Mutating a minibinder against a DUF1540 domain-containing protein

Our target was a DUF1540 domain-containing protein from Eubacteriales, with this sequence: MTLNCFAYNCAYNKNGACYAGNITITGANASSSVKTHCSTFSESNGSLSNLTSNDFTTSNDITCKATHCSYNAGYTCTASSVSINASNACCDTFINN

The minibinder started out as: SNEEEKEQTLAIVKSRIEEMRNGSPGEKMILLTGIYQILYFNQHLFTQEELRELMAETGEAAQ

This is the structural model for those sequences.
Amino acid sequence: MTLNCFAYNCAYNKNGACYAGNITITGANASSSVKTHCSTFSESNGSLSNLTSNDFTTSNDITCKATHCSYNAGYTCTASSVSINASNACCDTFINN
Amino acid sequence: SNEEEKEQTLAIVKSRIEEMRNGSPGEKMILLTGIYQILYFNQHLFTQEELRELMAETGEAAQ
């Protein structure tokens, strides 16, 4: 179960791994990946403090509000691998059901 | 298994390509970036010919 985050400008990102401990994906009415978003994203050149977790965040640590996604099961993610887009931190793994 | 991962990756890439065909120019850029990153991280699941074909389809959809 892996989470690969390409939003390298996020304060929680370290070499493509997320150290937020848990992330939230929004997009309750999303019918496409670009309409989803990691609401945990926080720009690293801001005033954020150090990493919050000693372990990297996995796909098991996702709270997902994009209920139209085929991988969504009760606000959790059932995908074995999840990728977060570099451009806008949307979920690239999203599949409209 | 590698076959199962390949099937899932392919389904995701095809979905992004289809979204790209219907997307605004800005959405096409986001989706293109996502496809390249997915294929880069999962390139071991595909032959070079398969990757070339997916990249060609992606480029066609980006227009």
């Amino acid at each position: 179960m892996t989470l690969n985050c390409f939003a390298y400008n996020c304060a929680y990102n370290k070499n493509g791994a997320c150290y937020a401990g848990n992330i939230t994906i929004t997009g309750a009415n999303a019918s496409s990946s670009v309409k989803t978003h990691c609401s945990t994203f926080s720009e690293s050149n801001g005033s954020l403090s150090n990493l919050t977790s000693n372990d990297f965040t996995t796909s098991n640590d996702i709270t997902c509000k994009a209920t139209h996604c085929s991988y969504n099961a009760g606000y959790t993610c059932t995908a074995s691998s999840v990728s977060i887009n570099a451009s806008n931190a949307c979920c690239d793994t999203f599949i409209n059901n | 298994s590698n076959e199962e991962e390949k099937e899932q990756t392919l389904a995701i890439v095809k979905s992004r390509i289809e979204e790209m065909r219907n997307g605004s120019p800005g959405e096409k850029m986001i989706l293109l970036t996502g496809i390249y990153q997915i294929l880069y991280f999962n390139q071991h699941l595909f032959t070079q010919e398969e990757l070339r074909e997916l990249m060609a389809e992606t480029g066609e959809a980006a227009q």

Every structure and binding effect described here was inferred by computation rather than observed in an experiment.

We began with T33G+Q37S, which, modelled in complex with the target, was seemingly a far weaker binder than the starting design, our first baseline. Both positions lay on the binder's second helix, where Thr33 had only grazed the target's Asn85, Ala86 and Ser87, and Gln37 had rested against its Phe6. The variant could not be placed reliably on the target. Glycine may have loosened the helix, and serine may have been too short to reach the aromatic ring, but the two effects could not be separated.

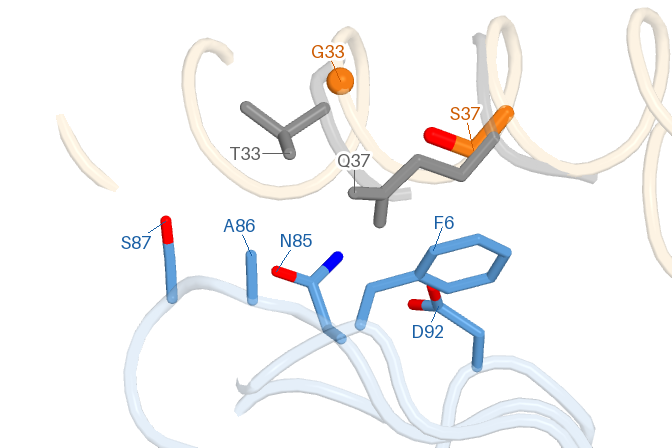
Q37S and T33G near the target's Phe6, Asn85, Ala86, Ser87 and Asp92, with old side chains gray, new ones orange and target residues blue. Each close-up shows one of several predicted models, with close polar atoms joined by dashes; some don't hold up in repeat predictions, and the text doesn't count them.

The Q8H+R16K change, on the first helix, seemed to help predicted binding. The binder's Gln8 had merely brushed the target's Tyr71 and Ser80, whereas His8 lay against Tyr71 and hydrogen-bonded to it, as a polar ring can. Arg16 had leaned on the target's Ser33 and bonded to the backbone of Asp92 and Phe94. Lys16 kept the Phe94 bond, hydrogen-bonded to Ser33 and packed against Asp92. Elsewhere, the binder's Ile12 picked up contact with the target's Tyr71, and the binder's Glu27 formed a salt bridge with the target's Lys35. Either mutation could have been responsible, and both went into the new baseline.

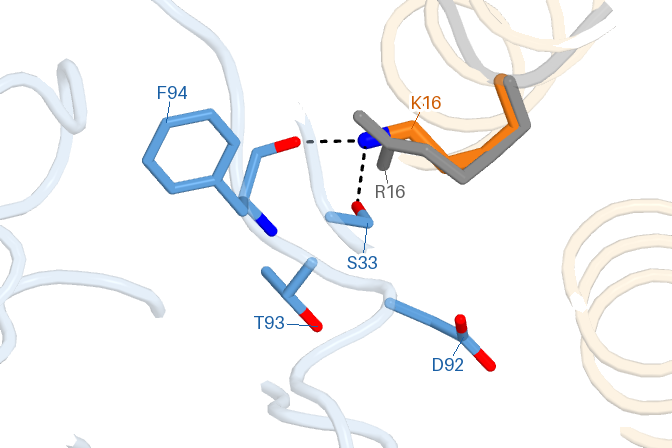
R16K beside the target's Ser33, Asp92, Thr93 and Phe94.

With H8Q+K16A+I38H, the prediction was for a far poorer binder than that baseline, and no dependable complex emerged. The mutations removed the ring that met the target's Tyr71 and the lysine that reached its Ser33, Asp92 and Phe94, and put a polar ring near its Ser83 and Asp92. Since the starting design had docked with Gln8, the other two mutations seemed the likelier causes.

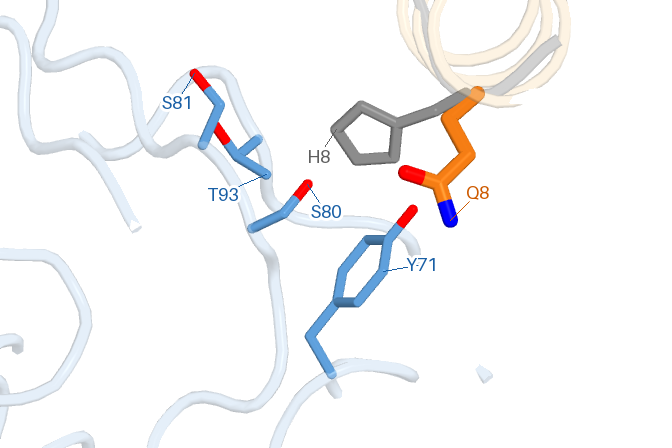
H8Q, overlaid on the baseline pose, with the target's Tyr71, Ser80, Ser81 and Thr93.

Next, G34A was compared with the baseline, and its computed binding was judged far worse. Gly34, on the binder's second helix, had made only glancing contact with the target's Asn85 and Asp92, yet one added methyl group left the binding mode uncertain. Alanine usually suits a helix, so the surfaces may have come too close here to admit a side chain.

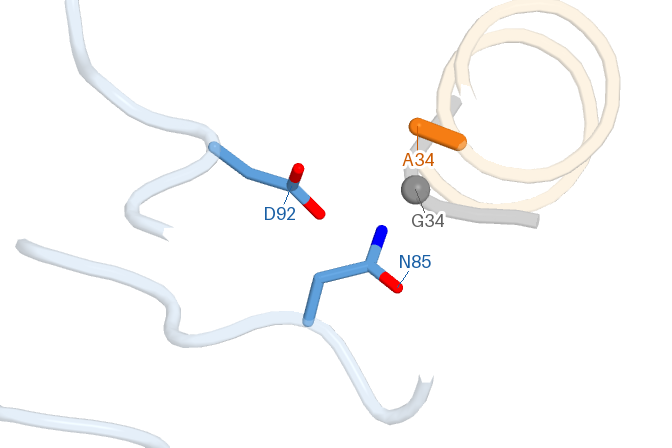
G34A beside the target's Asn85 and Asp92.

In the presence of K16L+I30A, modelled binding appeared greatly diminished, with no convincing placement. Leucine could not reproduce the lysine's hydrogen bonds to the target's Ser33 and Phe94. The binder's Ile30 had nestled against the target's Val34, Ser87 and Asn88 while its backbone bonded to Asn85, and alanine would fill much less of that space. Either loss might have been enough.

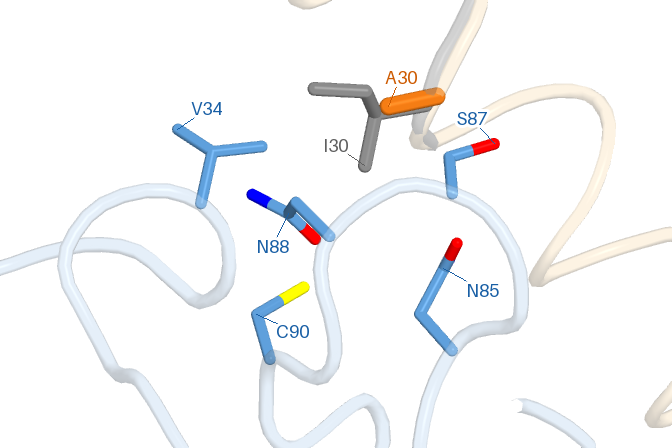
I30A, overlaid on the baseline pose, with the target's Val34, Asn85, Ser87, Asn88 and Cys90.

The I38V variant, modelled with the target, looked like a much weaker binder and had no clear docking position. Ile38, on the binder's second helix, had only skimmed the target's Ser83 and Asp92. Such light contacts did not explain why losing one carbon cost so much.

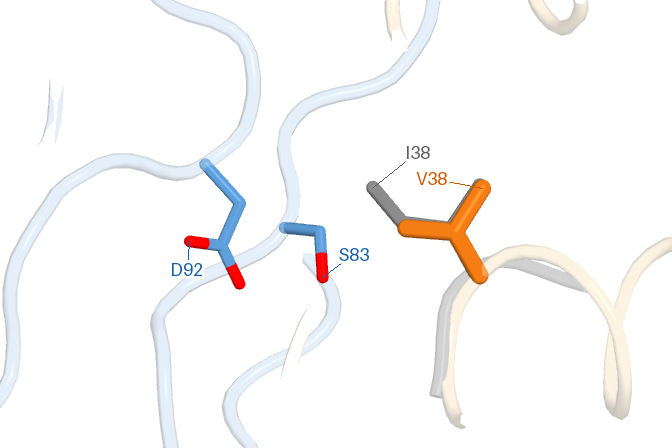
I38V, overlaid on the baseline pose, with the target's Ser83 and Asp92.

The E27Q change seemed to hurt predicted binding badly. Glu27, on the binder's second helix, had lain against the target's Val34 and paired with its Lys35, but with glutamine the complex was no longer well defined. Glutamine keeps nearly the same shape while giving up the negative charge, which suggested that the salt bridge was what mattered.

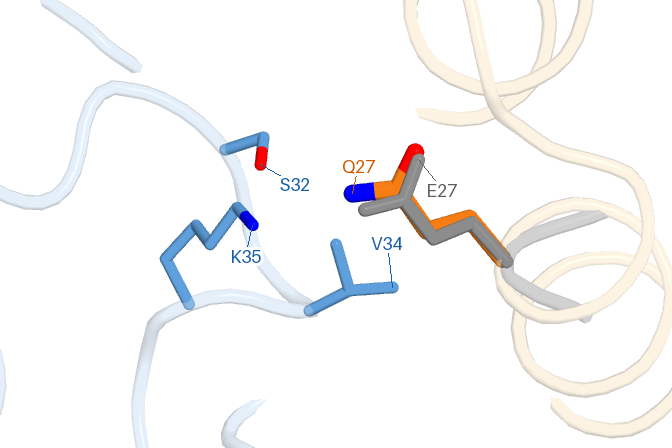
E27Q, overlaid on the baseline pose, with the target's Ser32, Val34 and Lys35.

E19H likely made a far poorer binder than the baseline, according to the model, which could not settle its position. Glu19, on the binder's first helix, had touched the target's Ser32 and hydrogen-bonded to the backbone of Ser33. A rigid, mostly neutral ring perhaps could not stand in for a carboxylate on a flexible arm.

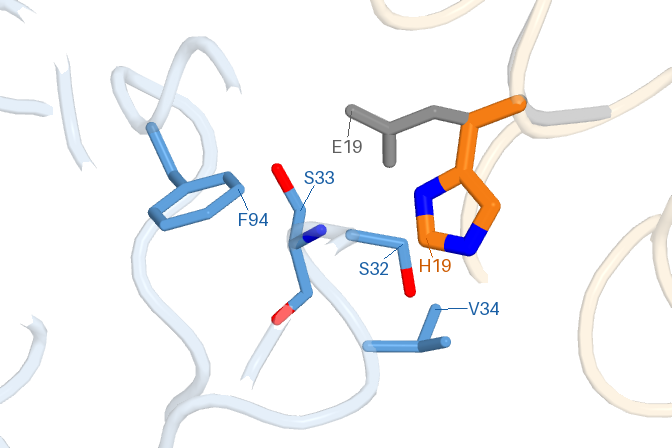
E19H, overlaid on the baseline pose, with the target's Ser32, Ser33, Val34 and Phe94.

When E27K+I38F was weighed against the baseline, its predicted binding was judged far worse, and there was no trustworthy complex. Lysine put a positive charge where the binder had paired with the target's Lys35, plausibly turning attraction into repulsion. Phenylalanine may also have crowded the target's Ser83 and Asp92, though its share was unknown.

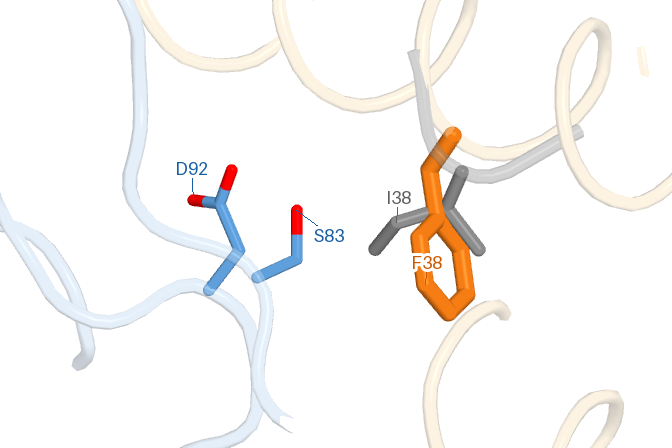
I38F, overlaid on the baseline pose, with the target's Ser83 and Asp92.

With H8N+E19A present, computed binding appeared sharply reduced, and the binder's placement became uncertain. Asparagine can hydrogen-bond but offered no ring to set against the target's Tyr71, while alanine gave up the side chain that had reached its Ser32 and Ser33. The first helix may have lost its hold at either site or at both.

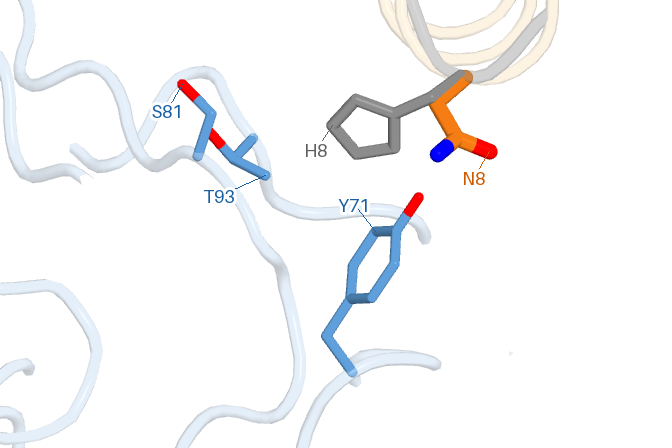
H8N, overlaid on the baseline pose, with the target's Tyr71, Ser81 and Thr93.

The S15D+I30L+F41W variant, modelled with the target, was seemingly a far weaker binder, without a reliable fit. Aspartate brought a charge to where the binder's Ser15 had met the target's hydrophobic Ile95. Leucine moved the branch point of the side chain facing the target's Val34, Ser87 and Asn88, and tryptophan enlarged the ring facing its Asn4 and Phe6. Any of these could have spoiled the match.

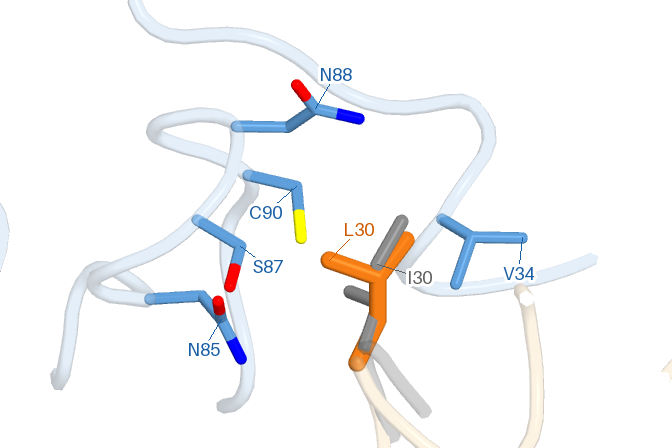
I30L among the target's Val34, Asn85, Ser87, Asn88 and Cys90.

The L31F change seemed to do great harm to predicted binding. Leu31, on the binder's second helix, had sat against the target's Val34. The variant docked differently, with Phe31 against the target's Thr63 and Tyr75. Perhaps the ring was too bulky for the original site. The baseline therefore still carried only Q8H+R16K.

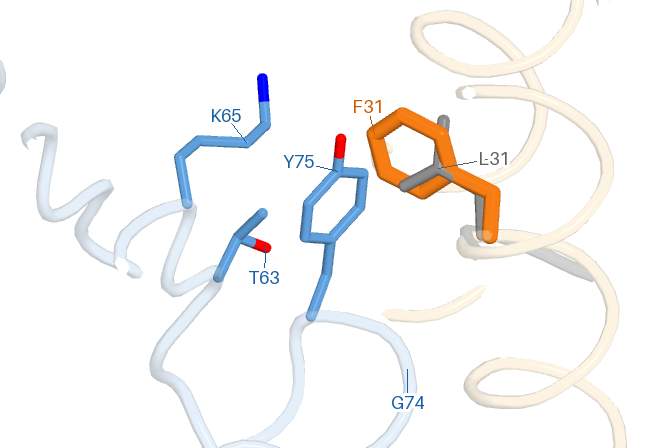
L31F, with the earlier binder overlaid on the variant's pose, near the target's Thr63, Lys65, Gly74 and Tyr75.

F41H was predicted to give a better binder than the baseline. Phe41, on the binder's second helix, had packed against the target's Asn4 and Phe6. His41 kept that packing and added a hydrogen bond to Asn4. A flat ring with polar nitrogens presumably suited a patch that was part amide and part aromatic, and this mutation was carried forward.

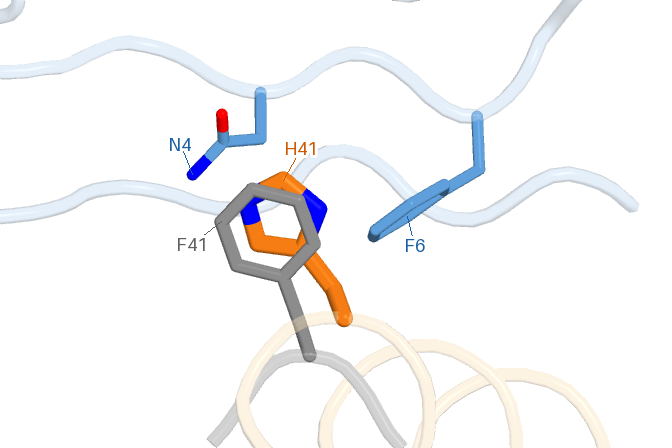
F41H beside the target's Asn4 and Phe6.

E3Y+S15N+M20L was set against the updated baseline, and its modelled binding was judged better. All three positions lay on the first helix, but 3 and 20 had no lasting contact with the target before or after. Ser15 had, in this baseline, scarcely reached the target's Phe94 and Ile95, whereas Asn15 bonded to the Phe94 backbone and rested on Ile95. The binder's Lys16 traded its bonds to the target backbone at Asp92 and Phe94 for a salt bridge with Asp92. The binder's Glu19 gained a hydrogen bond to the target's Ser33, while Ile38 lost its packing against the target's Ser83. Asparagine's longer reach was a plausible explanation, though no variant isolated it. All three mutations joined the baseline.

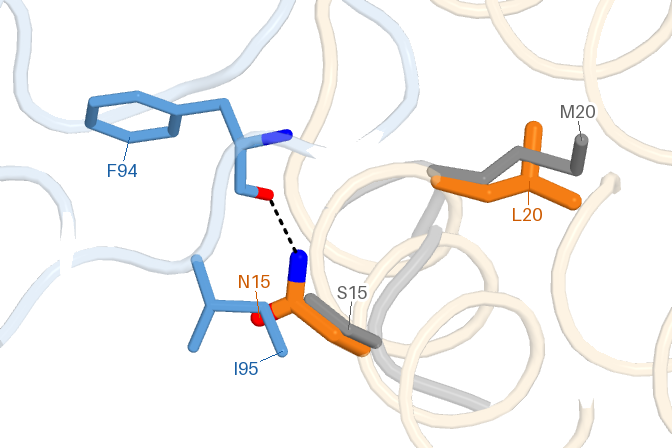
S15N and M20L, shown with the target's Phe94 and Ile95.

In the presence of N15V+E27S+L31I, predicted binding appeared much diminished, and no firm arrangement emerged. Valine's side chain could not bond to the target's Phe94 backbone, serine could not form the salt bridge with its Lys35, and isoleucine presented a different shape to its Val34. The lost charge echoed E27Q, although the other mutations may have contributed.

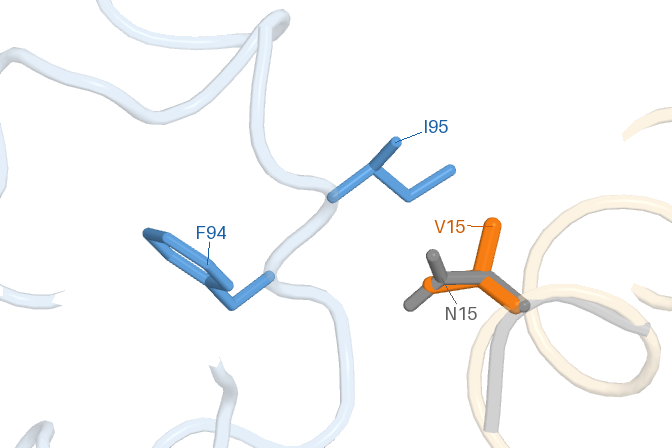
N15V, overlaid on the baseline pose, with the target's Phe94 and Ile95.

The K16A+E27Q+L31E variant, modelled in complex, was seemingly a far weaker binder and could not be docked with any certainty. It removed the charges that had paired with the target's Asp92 and Lys35, and set a carboxylate where leucine had covered the target's nonpolar Val34. Each was a plausible cost, and E27Q had already fared badly alone.

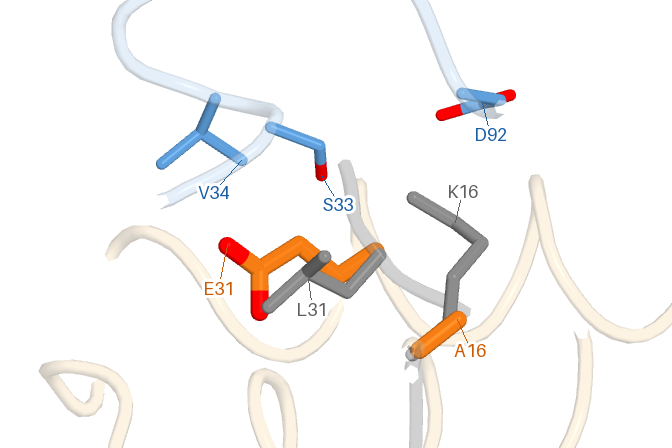
K16A and L31E, overlaid on the baseline pose, with the target's Ser33, Val34 and Asp92.

The best design overall thus carried E3Y+Q8H+S15N+R16K+M20L+F41H. It was predicted to bind far better than the start, with a confidently modelled interface, and its sequence was: SNYEEKEHTLAIVKNKIEELRNGSPGEKMILLTGIYQILYHNQHLFTQEELRELMAETGEAAQ

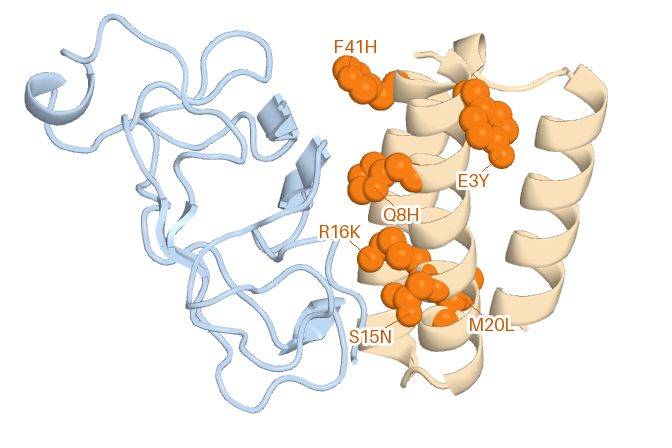
The whole final complex, with the target pale blue, the binder pale orange and side chains that differ from the start as orange spheres.

So what did this target want from a binder? On the first helix, the predictions favored polar side chains that could both pack and hydrogen-bond: His8 at the target's Tyr71 and Ser81 backbone, Asn15 at its Phe94 and Ile95, a positive Lys16 at its Ser33 and Asp92, and a negative Glu19 at its Ser32 and Ser33. Among them, the binder's Ile12, which was never varied, supplied hydrophobic contact with the target's Tyr71, Thr93 and Ile95.

On the second helix, they favored a negative Glu27 opposite the target's Lys35, aliphatic Ile30 and Leu31 around its Val34, Ile38 by its Asp92, and the polar ring of His41 at its Asn4 and Phe6. The binder's Gln37 also rested on that Phe6, though it and Ile30 were changed only alongside other positions. The clearest things to avoid, each predicted to be very costly alone, were neutralizing the binder's Glu27, putting histidine at 19 or phenylalanine at 31, adding even a methyl group to Gly34, and trimming Ile38 to valine. In these models, a position that hardly touched the target was not necessarily free to change.